# Changing an antibody Fv at its interface with a Nif11 domain-containing protein

The target is a Nif11 domain-containing protein from Cyanophyceae: MNKQKLLDRAREFGGEARANYRADVITKADRDDLVSAAGLSDWGDFPEDLRRELIAAFAEGYRSESKHYI

The starting Fv, with heavy (H:) and light (L:) chains each numbered sequentially, is: VH: QVQLVQSGGGLVKPGGSLRLSCAASGFTSDIYLDSWIRQAPGKGLEWVSDIFSESGDTEYADFVKGRLTISRDNVKNSMYLHMNSLRVEDTAVYYCARFYNGSTVWGQGTLVTVSA VL: EIVMTQSPGTLSLSPGETATLSCRASQMVRSFYLAWYQQRRGQAPRLLIYGASRRATDTPDRFRGSGSGTDFILTISRLEPEDFAVYYCQYGYGNSKTFGQGTKLEIK

A model of the two together, with the target as the first chain:
């Protein structure tokens, strides 16, 4: 899975977290999914810069999800 | 341990009123949704109302038509369902539920019977 | 209002088999808000799946959710005796937080 698809997936996880009353924190389940999607064995196998971008994408997805439409 | 404990059910005549209570304990999250969900005898689940933890915003199912009101007392860590103008069709087990952190906790259920 | 339609109404299977439960929305819905609940006889419901495919806390990995748009599936592999219960899907967004009518999974 290429970098942009991984970022999009992390952003989706952020939106899902907000929709289900979770905190703005990427969890082990989210990380394990991204690791598997990348064909890696561990979260630490991602380059440090990419890990930071994935966390930021998660936070972006979280902030942009409206959990209540008035 | 997180827990919701319900009280306040019973038998009332059509047109009557009741207040259902749901006391929460053991929760540490301030991001959650509190809901009332009912189940008529032998029937499926039906959403009634919810209230959001931070904003206090409320939502109601269309069949409520202003007869049922959800509220929360943050000091007592409790939520309520104020039921007015009750109809026979409102006969059900009423559950409170808290949705938090991708999970739910449910109260034990409280029976409300509306019968002439 | 969004109507959630479940099929079949009743599914009769034996322990060890695989159950497939369907939930169809009357219009496109966002998977983020699609949930599956289990209700054993005489008990309050419990959340199994949220976000269409994400297992809730303590949900065994034999429970798998899938689908998007209007069509959603709950798959239960290697059925255990405790899995014979009623299952509800729900779309939990806005002021139309509809449950499906339920699928009863009963022992053959």
């Amino acid at each position: 899975m290429n970098k942009q698809k991984l970022l999009d997936r992390a952003r989706e996880f952020g939106g899902e977290a907000r929709a289900n009353y979770r905190a703005d924190v990427i969890t082990k389940a989210d990380r394990d999914d991204l690791v598997s999607a990348a064909g890696l064995s561990d979260w630490g196998d991602f380059p440090e810069d990419l890990r930071r971008e994935l966390i930021a994408a998660f936070a972006e997805g979280y902030r942009s999800e409206s959990k209540h439409y008035i | 341990q997180v827990q919701l404990v319900q009280s306040g059910g019973g038998l009332v005549k059509p047109g009557g009123s009741l207040r259902l209570s749901c006391a929460a304990s053991g929760f540490t999250s301030d991001i959650y949704l509190d809901s009332w969900i009912r189940q008529a005898p032998g029937k499926g689940l039906e959403w009634v109302s919810d209230i959001f933890s931070e904003s206090g915003d409320t939502e109601y199912a269309d069949f409520v038509k202003g007869r049922l009101t959800i509220s929360r007392d943050n000091v007592k860590n409790s939520m309520y369902l104020h039921m007015n103008s009750l109809r026979v069709e409102d006969t059900a087990v009423y559950y409170c539920a808290r949705f938090y952190n991708g999970s739910t906790v449910w109260g034990q259920g409280t029976l409300v019977t509306v019968s002439a | 209002e969004i109507v959630m339609t479940q099929s079949p109404g009743t599914l009769s299977l034996s322990p060890g088999e695989t159950a497939t439960l369907s939930c169809r929305a009357s219009q496109m819905v966002r998977s983020f808000y699609l949930a599956w609940y289990q209700q054993r006889r005489g008990q309050a419901p419990r959340l199994l799946i949220y976000g269409a495919s994400r297992r809730a806390t303590d949900t065994p990995d034999r429970f798998r959710g899938s689908g998007s748009g209007t069509d959603f599936i709950l798959t239960i592999s290697r059925l255990e005796p405790e899995d014979f219960a009623v299952y509800y899907c729900q779309y939990g967004y806005g002021n139309s937080k509809t449950f499906g009518q339920g699928t009863k999974l009963e022992i053959k």

All structures and outcomes here are computed rather than measured, and real binding may differ.

## H:Asp57Ile/L:Arg54Thr

H:Asp57 grazes target Ile70. L:Arg54, in CDR-L2, rests against target Phe13 and Glu16 and forms salt bridges with Glu16 and Asp30. The binder bearing isoleucine and threonine here is predicted to stick less well than the starting design, which remains the current lead. No reliable complex emerges, but losing the positive charge beside the target's acids is a plausible cause.

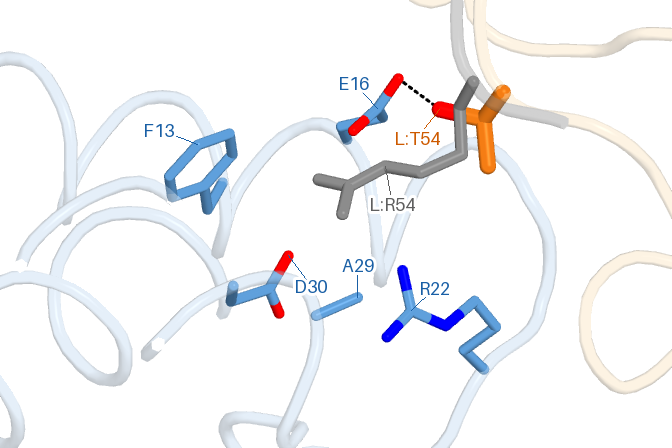
L:Arg54Thr, with the old side chain gray, the new one orange, and target Phe13, Glu16, Arg22 and Asp30 blue. Dashes in these pictures mark polar contacts in a single prediction; the text counts only contacts that most of the models share.

## H:Gly102Thr/L:Phe32Asn

H:Gly102, in CDR-H3, hydrogen-bonds backbone to backbone with target Asn20. L:Phe32, in CDR-L1, covers target Glu12, Gly15, Glu16, Ala19 and Glu65, and its backbone also bonds to Asn20. For this variant, predicted affinity declines sharply. Its placement is uncertain: threonine may crowd the backbone contact, and asparagine may cover the helical surface poorly.

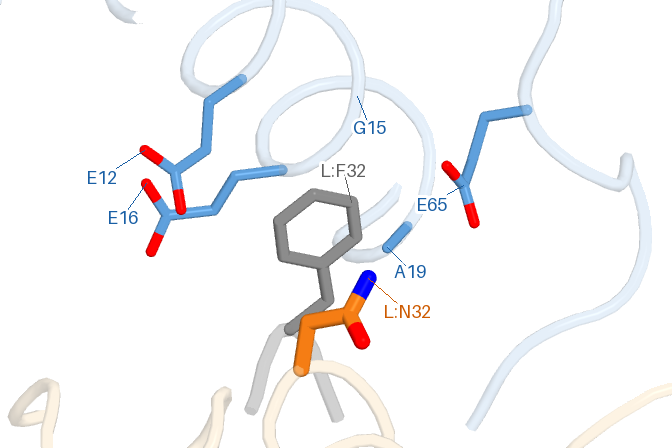
L:Phe32Asn beside target Glu12, Gly15, Glu16, Ala19 and Glu65.

## H:Leu33Tyr/H:Phe99Leu/H:Gly102Ala/L:Arg54Tyr

The binder is altered at H:Leu33 and H:Phe99, which touch target Tyr21, at H:Gly102 by target Asn20, and at the salt-bridging L:Arg54. Its modelled grip is greatly loosened. With no dependable structure, the loss cannot be assigned to any one change.

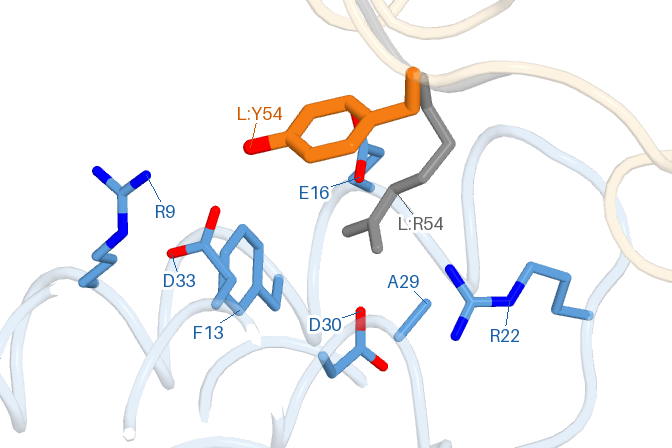
L:Arg54Tyr, overlaid on the earlier design's pose, near target Phe13, Glu16, Arg22 and Asp30.

## H:Phe52Asn/H:Asn101Trp/L:Arg30Asn/L:Tyr33Gly

H:Phe52 leans on target Tyr21, whose backbone bonds with that of H:Asn101. L:Arg30 forms a salt bridge with target Glu65, while L:Tyr33 hydrogen-bonds to that glutamate and touches target Ala19. These changes make for a worse predicted binder. The binding geometry is unresolved, though stripping away the side chains around Glu65 may contribute.

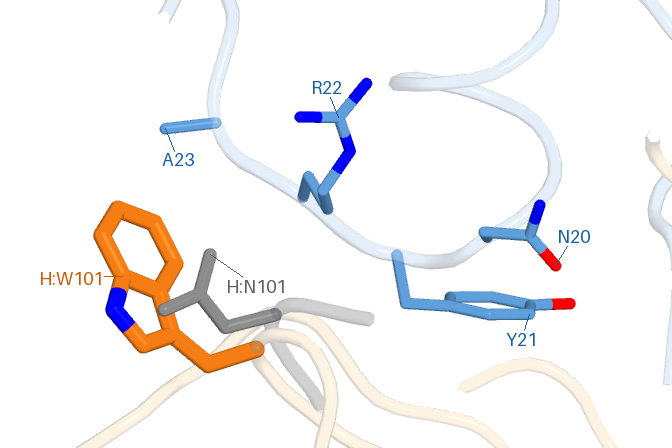
H:Asn101Trp beside target Asn20, Tyr21, Arg22 and Ala23.

## H:Ile31Leu

H:Ile31, in CDR-H1, lies against target Tyr21. The binder bearing leucine is expected to stick better than the current lead and takes its place. Leucine still meets Tyr21, while H:Phe52 no longer does. Moving the side chain's branch outward may suit the ring better, although the contacts alone do not explain the gain.

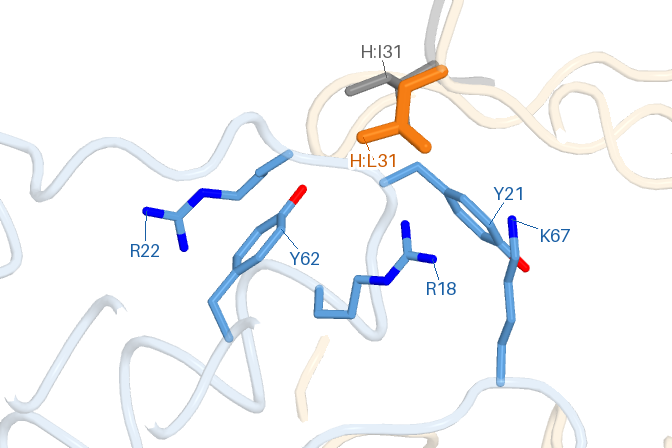
H:Ile31Leu near target Arg18, Tyr21, Arg22 and Tyr62.

## H:Phe99Arg/H:Asn101Asp

In CDR-H3, H:Phe99 touches target Tyr21 and H:Asn101 pairs with its backbone. Computed affinity improves, and both changes are carried forward. H:Arg99 keeps the Tyr21 contact and adds a hydrogen bond to target Asn20, while H:Asp101 preserves the backbone bond. Arginine's long stem can pack while its tip donates hydrogen bonds, which may explain the gain, but neither change is tested alone.

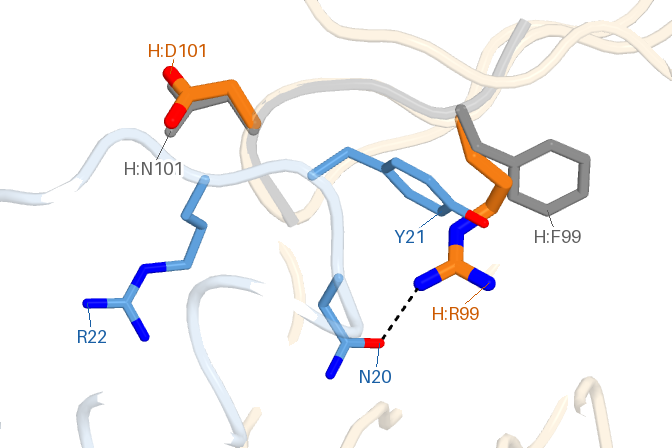
H:Phe99Arg/H:Asn101Asp beside target Asn20, Tyr21 and Arg22.

## H:Gly102Pro/L:Tyr33Phe/L:Gly51Tyr/L:Arg54Tyr

The binder is altered at H:Gly102, L:Tyr33 and L:Arg54, polar partners of target Asn20, Glu65 and Glu16 respectively, and at L:Gly51, which skims target Glu16 and Asn20. Its predicted grip is loosened severely, with no trustworthy pose. Proline lacks a backbone NH, phenylalanine lacks a hydroxyl, and tyrosine adds bulk at L:51 and removes charge at L:54. Any of these could matter.

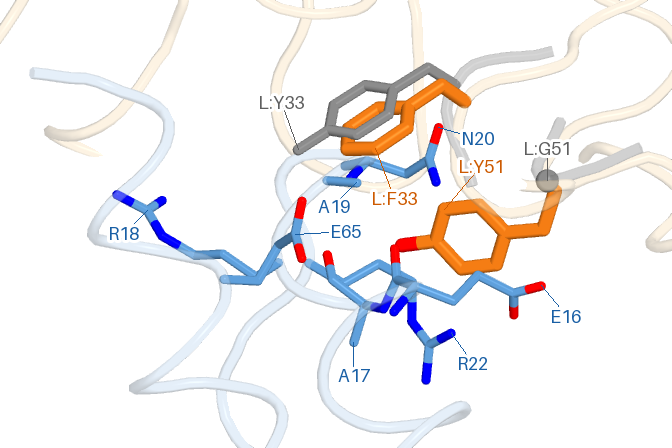
L:Tyr33Phe/L:Gly51Tyr, overlaid on the earlier design's pose, near target Glu16, Ala19, Asn20 and Glu65.

## H:Leu31Ile/H:Thr104Val/L:Arg30Gly/L:Phe32Lys

H:Leu31 touches target Tyr21, and H:Thr104 has no lasting contact. L:Arg30 pairs with target Glu65, and L:Phe32 covers the helix around target Gly15. Changing them makes for a worse binder in the prediction. L:Lys32 takes over the salt bridge that L:Gly30 cannot make, but misses target Glu12 and Gly15, and H:Gly102 loses its backbone bond. These losses may outweigh the new ion pair, and reverting to H:Ile31 may also cost something.

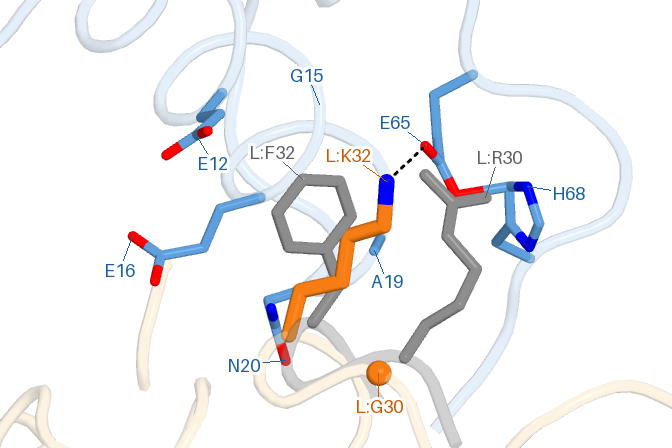
L:Arg30Gly/L:Phe32Lys near target Glu12, Gly15, Glu16, Ala19 and Glu65.

## H:Leu31Asp/H:Leu33Glu/H:Gly102Asn/L:Tyr33Leu

H:Leu31 and H:Leu33 contact target Tyr21, H:Gly102 bonds to target Asn20, and L:Tyr33 meets target Ala19 and Glu65. The binder bearing these changes is predicted to stick far less well than the current lead. No clear pose results. Carboxylates probably make poor neighbours for the Tyr21 ring, though the other changes may share the blame.

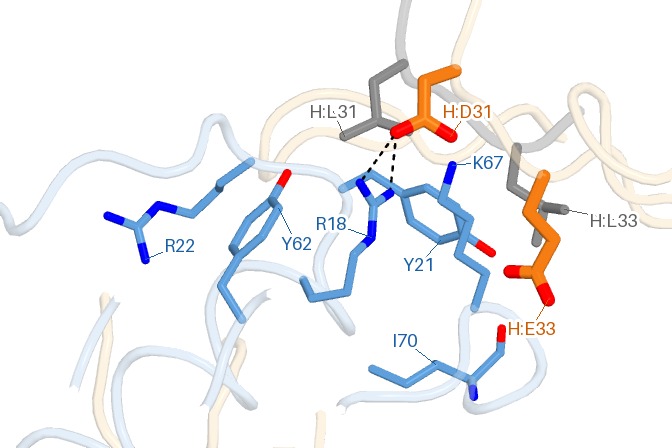
H:Leu31Asp/H:Leu33Glu near target Arg18, Tyr21, Arg22 and Tyr62.

## H:Gly102Asp

Only H:Gly102, the backbone partner of target Asn20, changes here. Predicted affinity declines steeply. The aspartate forms a salt bridge with target Arg22, which H:Leu31 now also touches, but the backbone bond is gone. Every variant replacing this glycine has fared much worse, suggesting that its small size or flexibility permits a close approach that an ion pair cannot make up for.

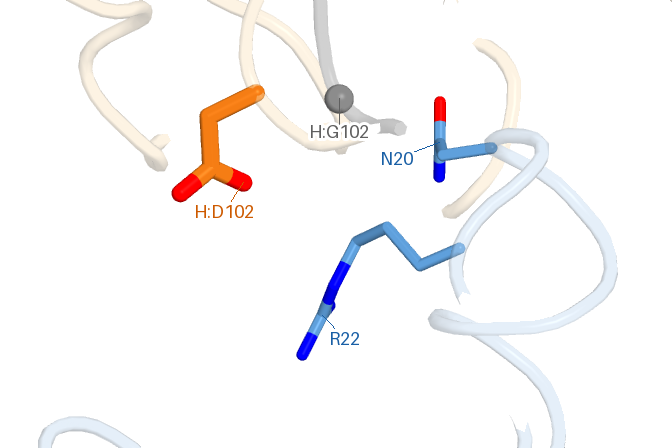
H:Gly102Asp beside target Asn20 and Arg22.

## H:Ser103Asn

The binder is altered at H:Ser103, a CDR-H3 residue with no persistent target contact. Its computed grip is tightened, and this variant becomes the current lead. Asparagine makes no regular contact either, so the interface offers no direct explanation. An effect on loop shape is possible.

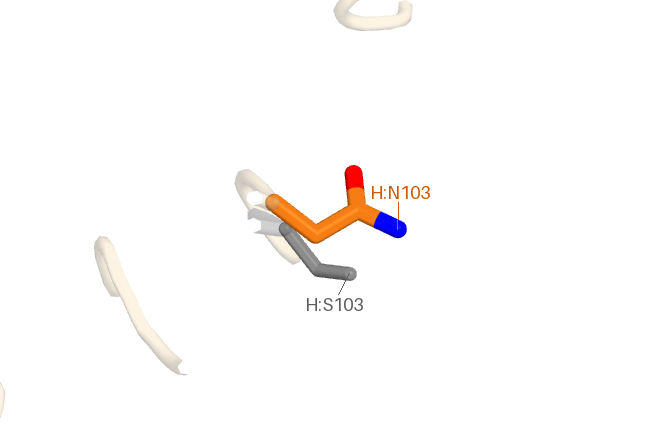
H:Ser103Asn, with no target residue near enough to be drawn.

## H:Leu31Gln/L:Phe32Leu/L:Tyr50Gln/L:Arg54Tyr

H:Leu31 meets target Tyr21, while L:Phe32, L:Arg54 and the framework residue L:Tyr50 all touch target Glu16. L:Tyr50 also lies against target Asn20 and hydrogen-bonds to Arg22. The changes make for a much worse predicted binder, which cannot be placed reliably. Losing the rings at L:32 and L:50 along with the arginine's salt bridges may undo the light chain's hold.

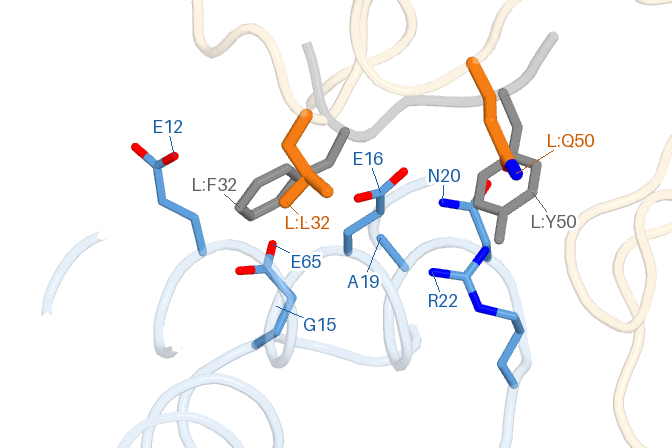
L:Phe32Leu/L:Tyr50Gln near target Glu16, Ala19, Asn20, Arg22 and Glu65.

## L:Arg30Gly/L:Phe32Tyr

L:Arg30 pairs with target Glu65, and L:Phe32 lies along the helix from target Glu12 to Ala19. The binder bearing both changes is expected to stick about as well as the current lead, which is retained. L:Tyr32 keeps the ring's contacts and adds a hydrogen bond to the Glu12 backbone. The salt bridge disappears, as does the packing of L:Tyr33 against Glu65. The gain and losses may cancel, or each may be small.

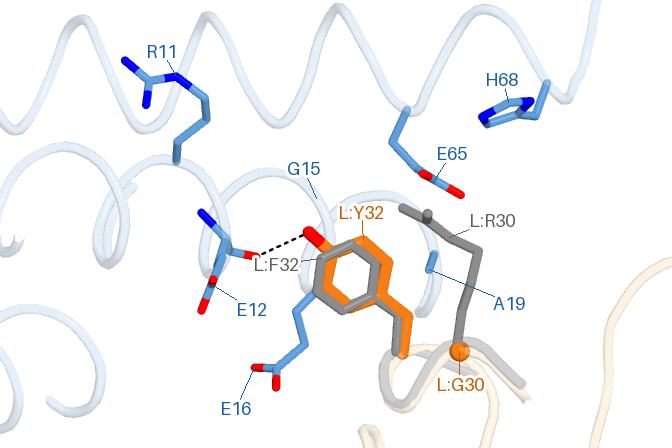
L:Arg30Gly/L:Phe32Tyr near target Glu12, Gly15, Glu16, Ala19 and Glu65.

## L:Tyr93His/L:Ser96Asp

In CDR-L3, L:Tyr93 touches target His68, while L:Ser96 has no consistent partner. Modelled affinity holds steady, and the current lead stays. Neither new residue keeps in contact with the target, suggesting that the His68 contact contributes little.

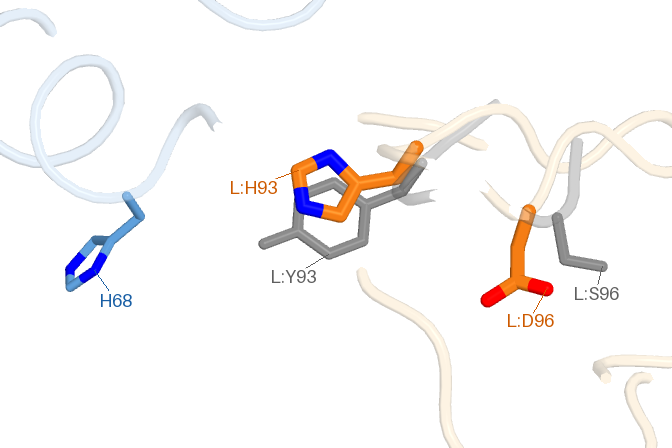
L:Tyr93His/L:Ser96Asp near target His68.

## L:Arg54His

The binder is altered only at L:Arg54, which bridges to target Glu16 and Asp30 despite the like charge of target Arg22 nearby. Its predicted grip is loosened. Histidine hydrogen-bonds to Glu16 but forms no salt bridge. Shorter and mostly neutral, it probably lacks the reach and charge these acids favor.

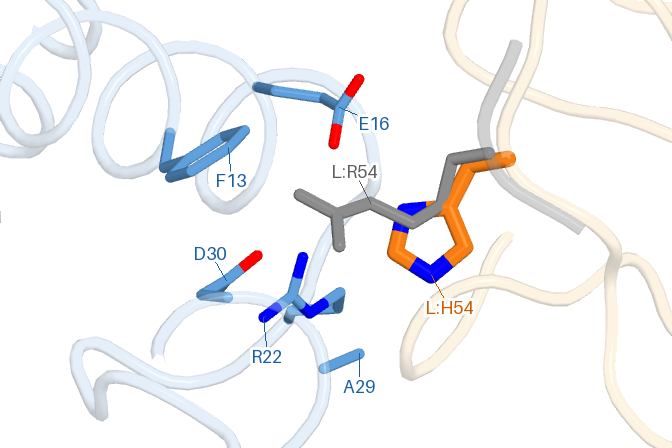
L:Arg54His near target Phe13, Glu16, Arg22 and Asp30.

## H:Leu33Phe/L:Phe32Lys

H:Leu33 rests on target Tyr21, and L:Phe32 spans the surface between target Glu12 and Glu65. These changes make for a worse computed binder. H:Phe33 still touches Tyr21, and L:Lys32 gains a salt bridge to Glu65 but loses Glu12. Both lysine variants fall behind, hinting that a broad ring serves better than a charge here, although neither isolates that change.

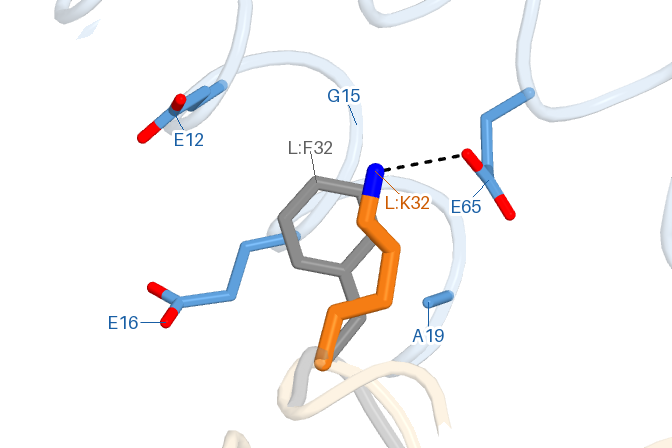
L:Phe32Lys beside target Glu12, Gly15, Glu16, Ala19 and Glu65.

## H:Leu33Tyr/H:Tyr100Leu/L:Arg54Pro/L:Tyr93Phe

H:Leu33 contacts target Tyr21, which H:Tyr100 only brushes. L:Arg54 pairs with target Glu16 and Asp30, and L:Tyr93 meets target His68. The binder bearing these changes is predicted to stick far less well than the current lead. No credible pose is available. The missing arginine probably contributes, and proline may also distort CDR-L2.

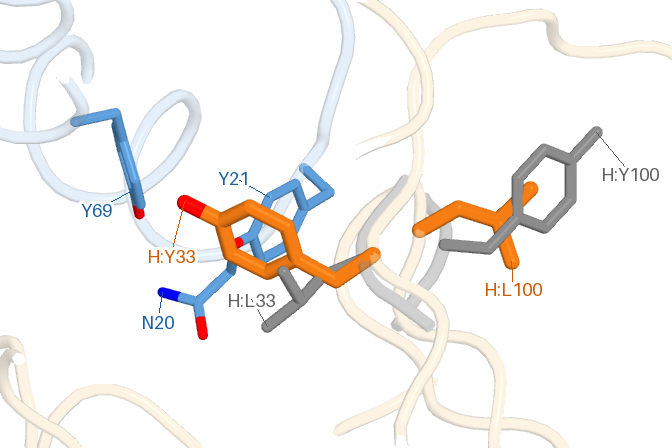
H:Leu33Tyr/H:Tyr100Leu, overlaid on the earlier design's pose, near target Asn20, Tyr21 and Tyr69.

## H:Ser53Gly/H:Asp57Lys/L:Arg30Ser/L:Tyr93His

H:Ser53 and H:Asp57, in CDR-H2, have no lasting target contacts. L:Arg30 pairs with target Glu65, and L:Tyr93 touches target His68. Predicted affinity improves, and all four changes are kept. L:His93 still meets His68, the other new residues have no regular partner, and L:Tyr50 loses contact with target Glu16. These contacts do not explain the gain, which might arise from loop shape or longer-range electrostatics.

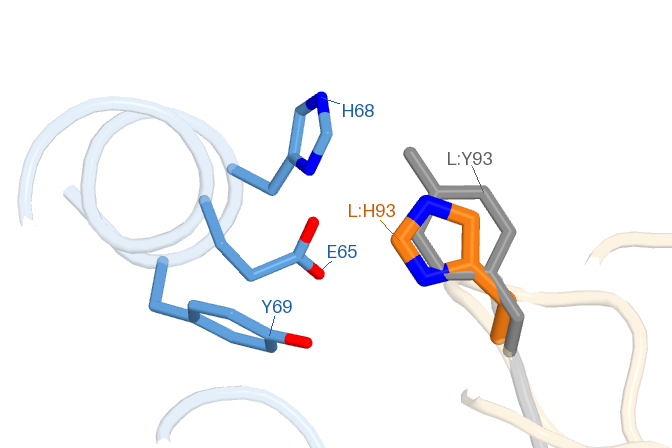
L:Tyr93His near target Glu65, His68 and Tyr69.

## The final design

The best design overall carries H:Ile31Leu/H:Ser53Gly/H:Asp57Lys/H:Phe99Arg/H:Asn101Asp/H:Ser103Asn/L:Arg30Ser/L:Tyr93His. It is predicted to bind far better than the starting Fv, and its interface is modelled with confidence.

Its sequence is: VH: QVQLVQSGGGLVKPGGSLRLSCAASGFTSDLYLDSWIRQAPGKGLEWVSDIFGESGKTEYADFVKGRLTISRDNVKNSMYLHMNSLRVEDTAVYYCARRYDGNTVWGQGTLVTVSA VL: EIVMTQSPGTLSLSPGETATLSCRASQMVSSFYLAWYQQRRGQAPRLLIYGASRRATDTPDRFRGSGSGTDFILTISRLEPEDFAVYYCQYGHGNSKTFGQGTKLEIK

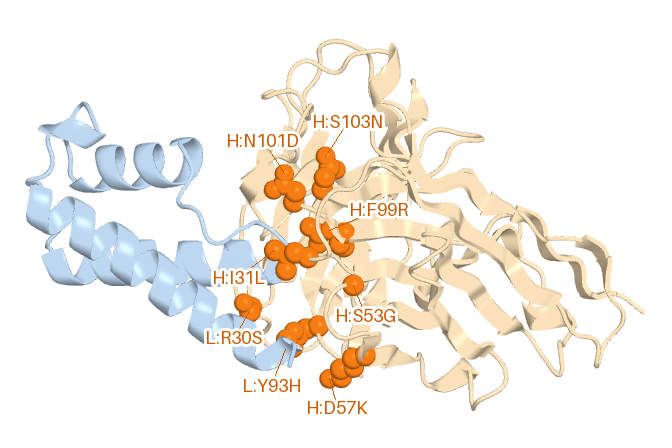
The final complex, with the target pale blue, the binder pale orange, and side chains that differ from the start as orange spheres.

## What this target wants from a binder

The predictions favor a CDR-H3 that pairs backbone to backbone with target Asn20 and Tyr21, with glycine at H:102. Around the Tyr21 ring they favor leucines at H:31 and H:33, and arginine at H:99 in combination with aspartate at H:101. Asparagine at H:103 also helps, without a steady contact.

On the target's helices, they favor an aromatic ring at L:32 and a long, positive side chain at L:54 that reaches target Glu16 and Asp30. Tyrosines at L:33 and L:50 complete the interface, though neither is tested alone. L:30 and L:93 appear more tolerant.

The predictions argue most directly against replacing H:Gly102 or L:Arg54 and, less certainly, against polar residues at H:31 or non-aromatic ones at L:32. In these variants, a new salt bridge does not compensate when a backbone hydrogen bond or broad ring contact is lost with it.